User: The target is an RWP-RK domain-containing protein from Artemisia annua: MEFEFQASNLNTEFDLSHITREMITRHFYMAVDQAAKKLGVGLSSLKRQCRAMGIKRWPCRKLNSLQELIKHFQDENAGEKSDLNTQEIIRRLEVLKRQVEENPDLELPINIKKLRQRAFKAKYKKKKTVKLVLSL

The starting design is an 88-residue minibinder: SQALVISLFKDVKSLLKEIMSKLESEKELDEFYSKVFSVKGIKMLTEITLKIKKGGNFVKSEKEYEEWVSFLKNLKSKLENYLSKLNQ

Predicted complex (target, then binder):
Amino acid sequence: MEFEFQASNLNTEFDLSHITREMITRHFYMAVDQAAKKLGVGLSSLKRQCRAMGIKRWPCRKLNSLQELIKHFQDENAGEKSDLNTQEIIRRLEVLKRQVEENPDLELPINIKKLRQRAFKAKYKKKKTVKLVLSL
Amino acid sequence: SQALVISLFKDVKSLLKEIMSKLESEKELDEFYSKVFSVKGIKMLTEITLKIKKGGNFVKSEKEYEEWVSFLKNLKSKLENYLSKLNQ
Repeated sequence: MEFEFQASNLNTEFDLSHITREMITRHFYMAVDQAAKKLGVGLSSLKRQCRAMGIKRWPCRKLNSLQELIKHFQDENAGEKSDLNTQEIIRRLEVLKRQVEENPDLELPINIKKLRQRAFKAKYKKKKTVKLVLSL
Repeated sequence: SQALVISLFKDVKSLLKEIMSKLESEKELDEFYSKVFSVKGIKMLTEITLKIKKGGNFVKSEKEYEEWVSFLKNLKSKLENYLSKLNQ
């Protein structure tokens, strides 16, 4: 803040007085440097404001990972007759995504790891099967 | 009978070959696999493929035959639609 840092820090700190949590939350799905550009502030100043609000880690990777899982299960559900288990997985992932938006430092439950493995295995199996078909 | 299953399978293979020749990146391949194949669909396609590879009289029942024909016709249609979009 002080003269020991550059004049740009003073301007950035002045701009931070107008940045609300809602404004920051709107940009959680983009990289933190992109969010800083959208908010018109320096990256270091945005990170400092996040820490002051109790946000220790920018949640972009976590949220985008959840979106990718949701898309995976939505695609599985849309291509076949509706499966109630898949619909429930989608619903629970949507709830978890909102929980991370509200608490960016929330640790993802262990069952997310299992869902990621399931999605990876399904993708791998699709590739393996297509190679098998083409080999005949 | 089995001739129709083999004919539909050959159509699916031909369409897959053509689509795969037009996709240039891993991202395009991943998108294609995601949009066209479900977990259940891949299981059935694998079963049909292995049975055809083994040869002989591989269809055991009228119910199995009807399921496989229906699946292959649907998959063929999905592949035709996907290829049509690639050619636009």

How does it sit?

Advisor: Binder helices 1 and 3 pack around the target's C-terminal stretch, including Thr129, Leu132, Val133 and Leu136. Helix 2 and the following loop meet target Lys123, Lys126 and Lys127 and reach across to Asp75 and Glu80. All structures here are predicted, and the binding outcomes are computed from them rather than measured. Each step mutates the baseline, the best design so far, and only improvements carry forward.

User: What does K13L/K17L/E26D do?

Advisor: It underperforms the start in silico. Both leucines pack against target Leu134, but Leu13 cannot keep lysine's hydrogen bond to the backbone of target Leu136. The shorter Asp26 also loses the salt bridge to target Lys127. Either loss could be responsible.

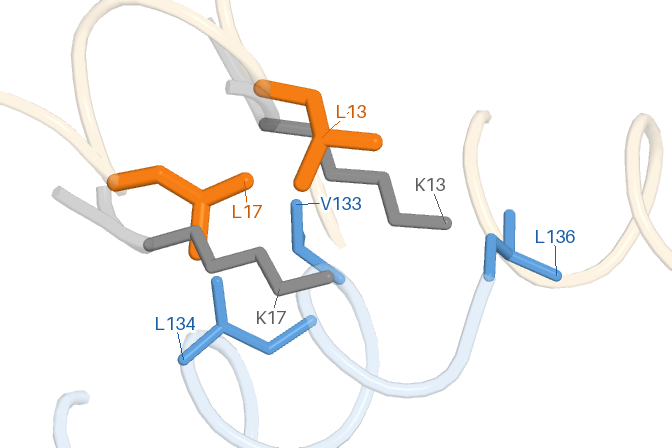
K13L/K17L near target Val133, Leu134 and Leu136, with old side chains gray, new ones orange and target residues blue. In every panel, a dashed line is a polar contact in that particular model; a bond that most other predictions lack is treated as absent in the text.

User: And S38A/I42F/K78V?

Advisor: Predicted affinity holds about level. Ala38 gives up a hydrogen bond to target Glu80, while Phe42 trades target Lys125 for Val130. The pose shifts, and new packing by binder Phe37 may offset the polar contacts lost. The start remains the baseline.

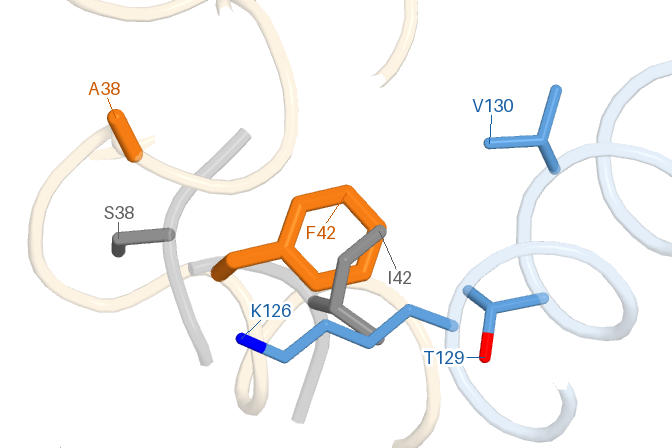
S38A/I42F with target Lys126, Thr129 and Val130, the old binder overlaid on the new pose.

User: How about S34I/V39D/I42A?

Advisor: This outperforms the start in silico and becomes the baseline. On helix 2, Ser34 hydrogen-bonds to target Asp75, whereas Ile34 packs across target His72, Asp75, Glu76, Ala122 and Lys123. Even charged residues have carbon stems that a nonpolar side chain can rest against. On helix 3, Asp39 turns a marginal contact into a salt bridge with target Lys126, and Ala42 makes a backbone hydrogen bond to target Thr129. Any of these could contribute.

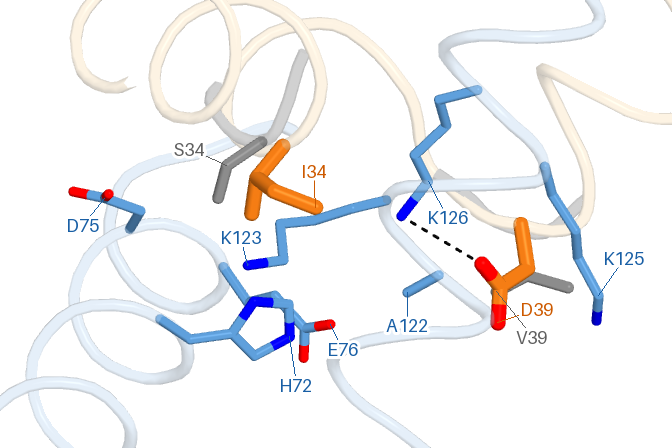
S34I/V39D with target His72, Asp75, Glu76, Ala122, Lys123 and Lys126, the old binder overlaid on the new pose.

User: What happens with Y33R/T46M/L50M?

Advisor: Predicted affinity rises, so all three mutations carry forward. Arg33 keeps tyrosine's packing on target Lys126, Lys127 and Val130, and Met50 stays on target Leu132. Met46 exchanges a hydrogen bond to target Thr129 for packing along Lys128, Thr129 and Leu132. Flexible methionine may suit that helical surface well enough to outweigh polar contacts lost elsewhere, though its effect is not isolated.

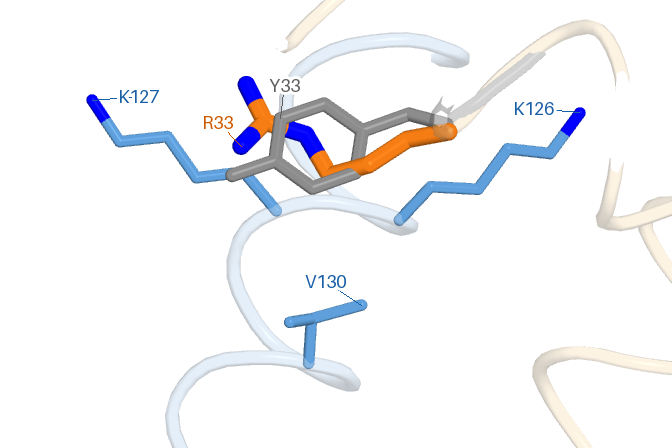
Y33R beside target Lys126, Lys127 and Val130.

User: And K10N/E24K/K43D?

Advisor: Predicted affinity is essentially unchanged, and the baseline stays. Binder positions 10 and 24 have no lasting target contact before or after. Asp43 gains a salt bridge to target Lys125 without an evident net benefit, perhaps because exposed charges are already well served by water.

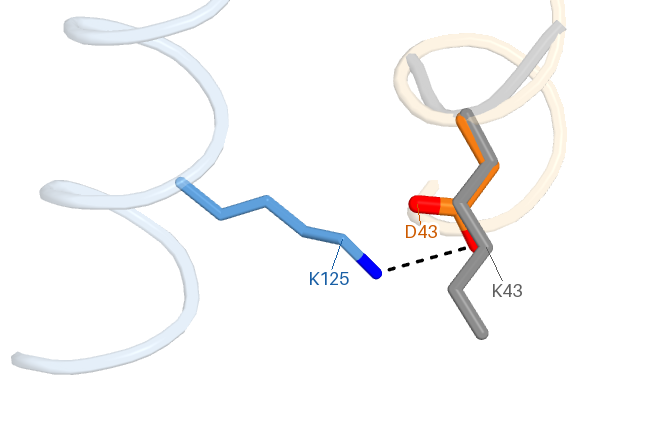
K43D beside target Lys125.

User: What about F32M/R33L/I34S?

Advisor: Predicted affinity falls sharply. Ser34 only grazes the patch that isoleucine covers, and Leu33 lacks arginine's contact with target Val130. Binder position 32 stays off the interface, so reduced packing at 33 and 34 is the likelier cause.

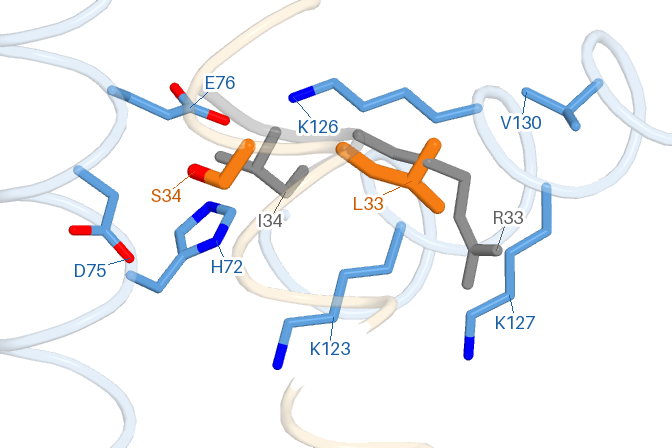
R33L/I34S with target His72, Asp75, Lys126, Lys127 and Val130.

User: How does R33A/I34L/F37V fare?

Advisor: It underperforms badly in silico. The smaller Ala33 and Val37 both lose target Val130, and Ala33 also loses Lys127. Leu34 keeps much of isoleucine's patch but misses target Ala122 and Lys126. Side-chain size and shape both seem to matter along helix 2 and its loop.

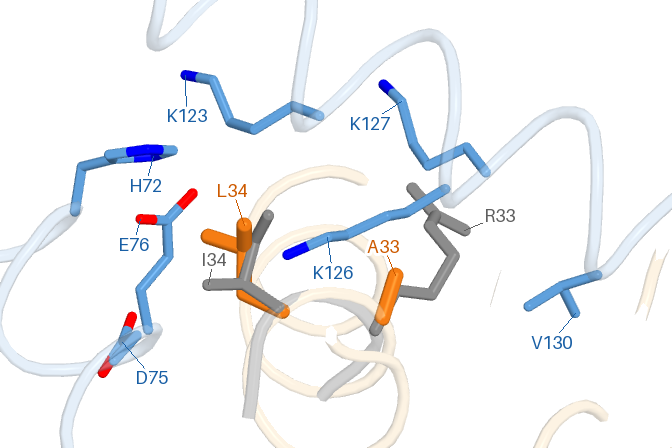
R33A/I34L with target His72, Asp75, Lys123, Lys126, Lys127 and Val130.

User: And D39I/M46A/M50L?

Advisor: Predicted affinity falls. Ile39 packs against target Ala122, Lys125 and Lys126 but cannot form aspartate's salt bridge. Ala46 hardly reaches the surface methionine covers, while Leu50 still meets target Leu132. The missing charge and the shorter side chain at 46 are both plausible costs.

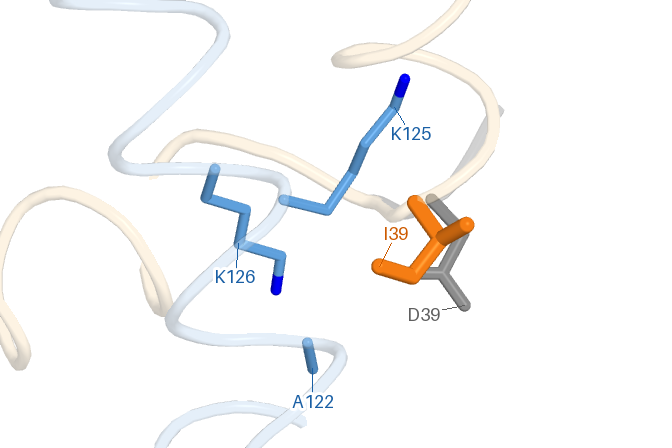
D39I beside target Ala122, Lys125 and Lys126.

User: What does K13V/I34N/I52F give?

Advisor: A steep fall in predicted affinity. Asn34 hydrogen-bonds to target Lys126 and the His72 backbone, but packs less widely than isoleucine, and binder Asp39 loses its salt bridge. Val13 loses target Leu134 and the bond to Leu136, while Phe52 remains peripheral. The new hydrogen bonds apparently cannot cover these losses.

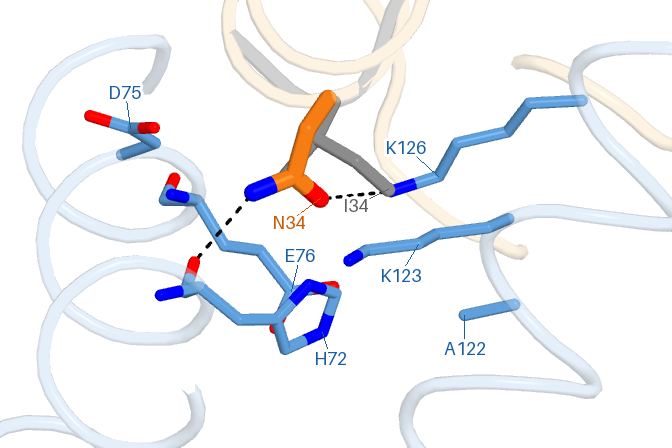
I34N among target His72, Asp75, Glu76, Ala122, Lys123 and Lys126.

User: And L16F/D30E/L45E?

Advisor: This step underperforms heavily in silico. No reliable pose emerges, so the new contacts are unknown. In the baseline, binder Leu16 and Leu45 both pack on target Val133, and Asp30 lies against target Lys123. Burying a charge at 45 would probably be costly, and Phe16 might crowd the same patch.

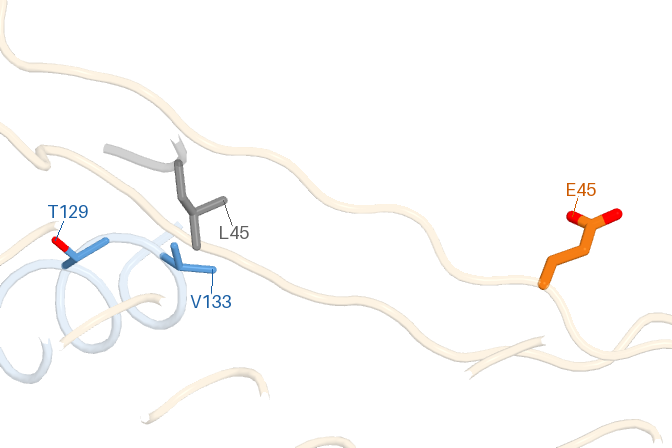
L45E with target Thr129 and Val133, the variant overlaid on the baseline pose.

User: What about A3D/K40E/K43D/N74Q?

Advisor: It outperforms in silico and becomes the baseline. Helix 3 lysines with no lasting target contact become acids, pairing Glu40 with target Lys81 and Asp43 with target Lys125. Binder Asp3 and Gln74 stay off the interface. Since K43D also appears in a step with no net gain, Glu40 or the binder's more negative overall charge may make the difference against this lysine-rich site.

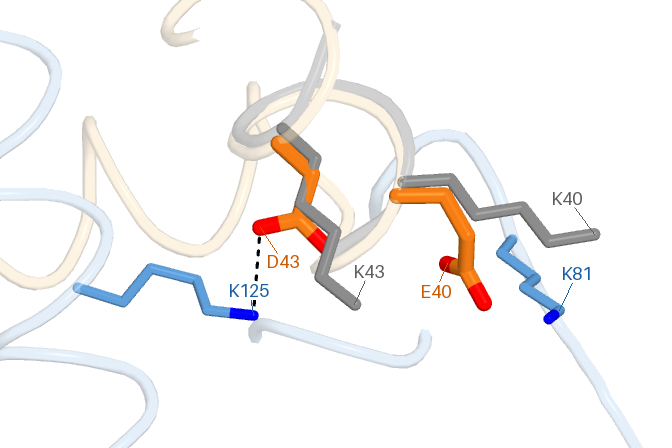
K40E/K43D beside target Lys81 and Lys125.

User: How does F37L/D39W/L45F do?

Advisor: Predicted affinity falls a long way. Trp39 packs along target Lys125, Lys126 and Thr129 at the expense of the salt bridge. Leu37 keeps its backbone bond to target Lys126 but stops packing on it, and Phe45 trades target Thr129 for Leu134. Binder Glu26 and Glu31 lose salt bridges too, suggesting that the added bulk disturbs the wider fit.

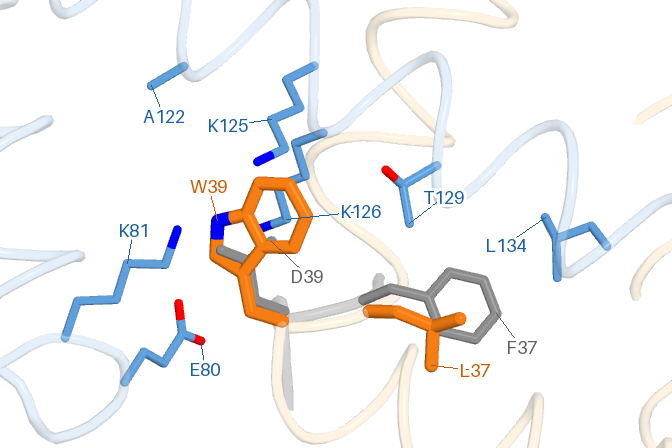
F37L/D39W with target Lys125, Lys126 and Thr129, the old binder overlaid on the new pose.

User: And K13Y/E26Q/R33A/L45K?

Advisor: In silico, it underperforms by a wide margin. The binder cannot be placed with confidence, so only the old contacts offer clues. The mutations remove the lysine bonded to target Leu136, the charge paired with target Lys127 and the arginine lying on target Val130. They also put a charge at binder position 45, where leucine meets nonpolar target Val133.

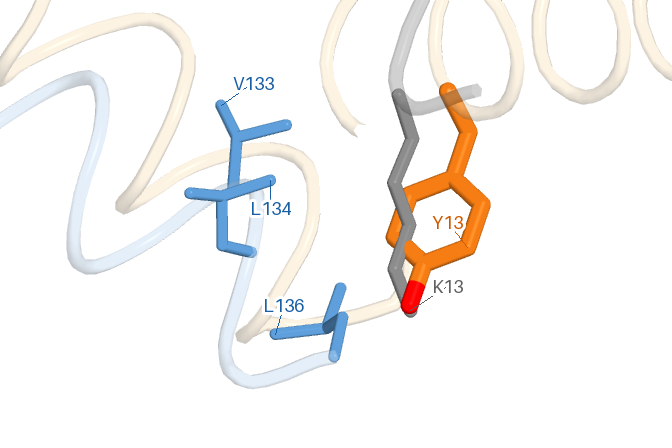
K13Y with target Val133, Leu134 and Leu136, the variant overlaid on the baseline pose.

User: What comes of K17M/E26W/E31W/A42Q?

Advisor: Predicted affinity falls steeply. The tryptophans cannot replace the glutamates' salt bridges to target Lys127 and Lys71: Trp26 only packs, and Trp31 scarcely makes contact. Met17 stays on target Leu134, while Gln42 moves from target Lys125 to Lys126. Binder Ile34 also loses part of its patch, so helix 2 may sit less snugly.

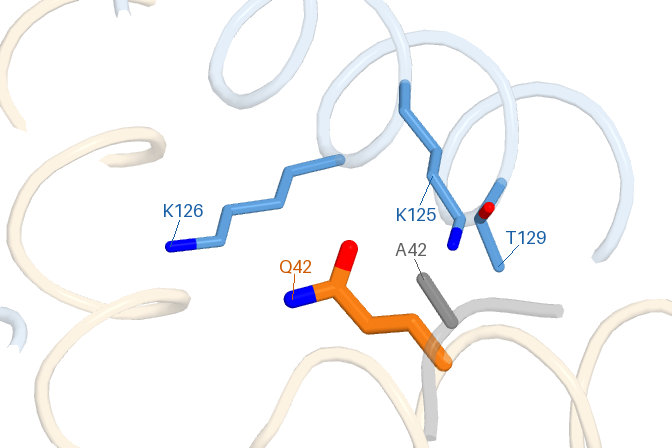
A42Q beside target Lys125, Lys126 and Thr129.

User: And D30G/F37Y/E40D/M46F?

Advisor: It underperforms severely in silico, with no trustworthy pose to explain why. Glycine could destabilize helix 2 where it meets target Lys123, and Asp40 might fall short of target Lys81. Tyr37 adds a hydroxyl to a ring that packs on target Val130, and Phe46 may fit target Leu132 less readily than methionine. All of this is conjecture.

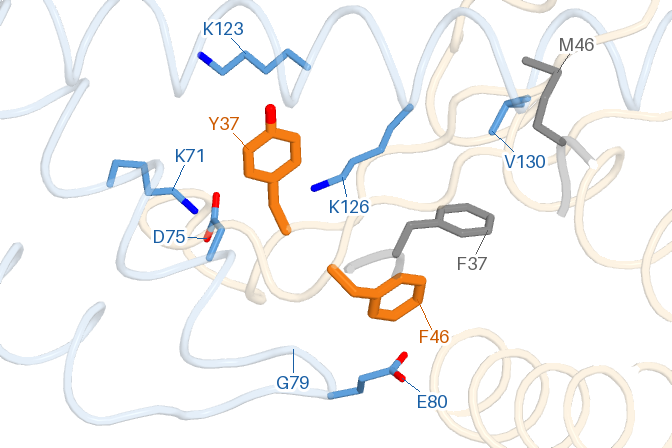
F37Y/M46F with target Asp75, Glu80, Lys126 and Val130, the variant overlaid on the baseline pose.

User: What about M20F/I34H/T49V/K78N?

Advisor: The fall in predicted affinity is large. Like asparagine, His34 gains hydrogen bonds but loses packing on target Ala122 and Lys123. Val49 lets go of target Leu136, and Asn78 loses the baseline's salt bridge to target Glu80. Phe20 keeps methionine's partners, so the other mutations look more responsible.

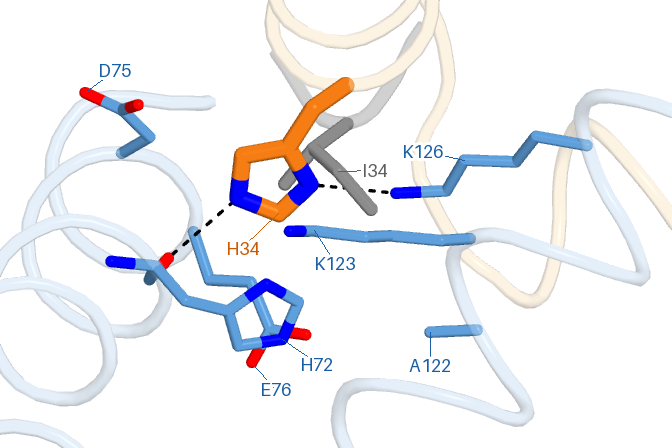
I34H among target His72, Asp75, Glu76, Ala122, Lys123 and Lys126.

User: How does S7K/L23A/I34S/S38D compare?

Advisor: It greatly underperforms the baseline in silico. Ser34 retains only target Asp75 from isoleucine's patch, and binder Asp39 loses its bridge to target Lys126. Binder positions 7 and 23 stay off the interface and 38 remains marginal, which points toward I34S without isolating it.

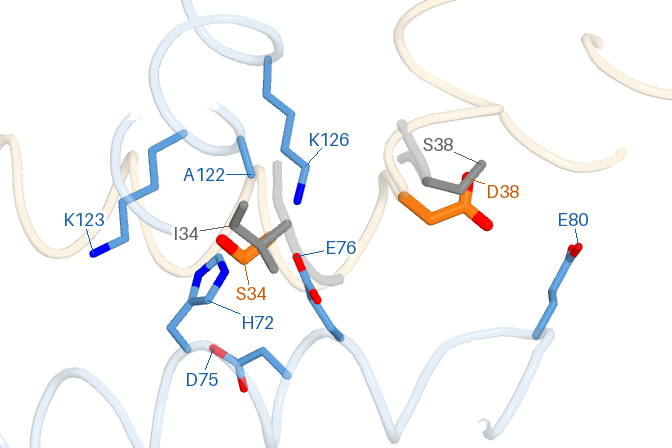
I34S/S38D with target His72, Asp75, Glu76, Glu80 and Lys126.

User: And K10R/R33Y/I34S/A42I?

Advisor: Predicted affinity falls far below the baseline's. Arg10 makes no lasting contact, Tyr33 keeps arginine's partners, and Ile42 touches more of the target than alanine does. Yet Ser34 again holds only target Asp75, while binder Asp39 loses its bridge and sits near like-charged target Glu76. Isoleucine at 34 may therefore help position its neighbors as well as pack.

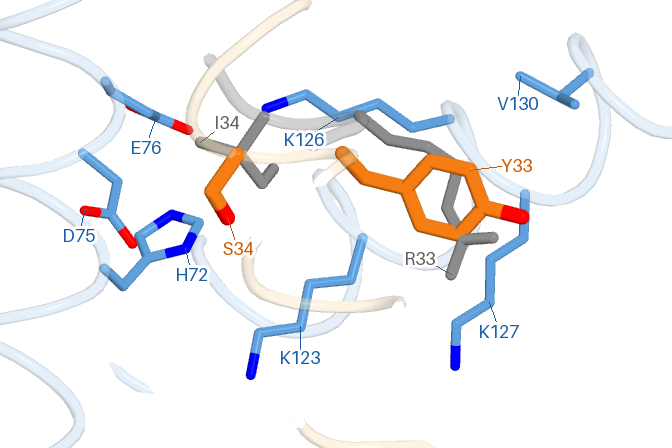
R33Y/I34S with target His72, Asp75, Glu76, Lys126, Lys127 and Val130.

User: Which design is best overall?

Advisor: The one combining S34I/V39D/I42A, Y33R/T46M/L50M and A3D/K40E/K43D/N74Q. It far outperforms the start in silico, and its interface is predicted with confidence.

Its sequence is: SQDLVISLFKDVKSLLKEIMSKLESEKELDEFRIKVFSDEGADMLMEITMKIKKGGNFVKSEKEYEEWVSFLKQLKSKLENYLSKLNQ

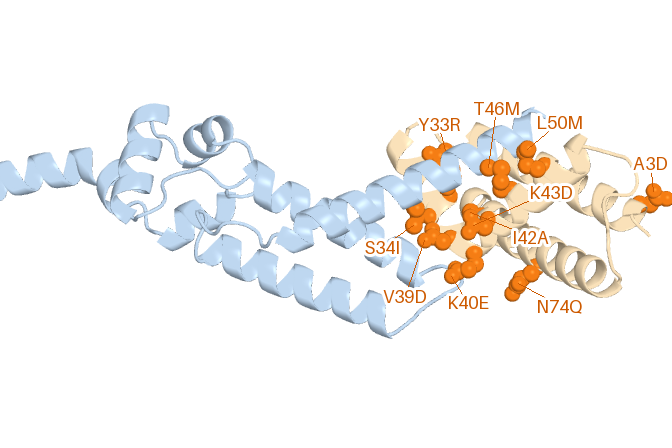
The final complex, with the target pale blue, the binder pale orange and side chains that differ from the start as orange spheres.

User: What does this target want from a binder?

Advisor: The mutations come in groups, so individual roles are inferred. Most consistently, the predictions favor isoleucine at binder position 34, spanning the target helices that carry His72 and Lys123. Every step replacing it with serine, asparagine, histidine or even leucine fares much worse. Nearby, large side chains such as binder Arg33 and Phe37 cover target Lys126 and Val130.

Against the target's nonpolar end, from Leu132 to Leu136, the predictions favor mostly nonpolar packing from binder Phe9, Leu16, Met20, Leu45, Met46, Thr49 and Met50, with Lys13 bonding to the target backbone. Around this, they favor acids facing lysines: binder Glu26, Glu31, Asp39, Glu40 and Asp43 pair with target Lys127, Lys71, Lys126, Lys81 and Lys125, respectively, although an extra salt bridge does not always bring a gain.

They disfavor a charge at binder position 45, alanine at 33 or 46, bulky nonpolar replacements for the paired acids, and hydrogen bonds gained at the cost of packing at 34.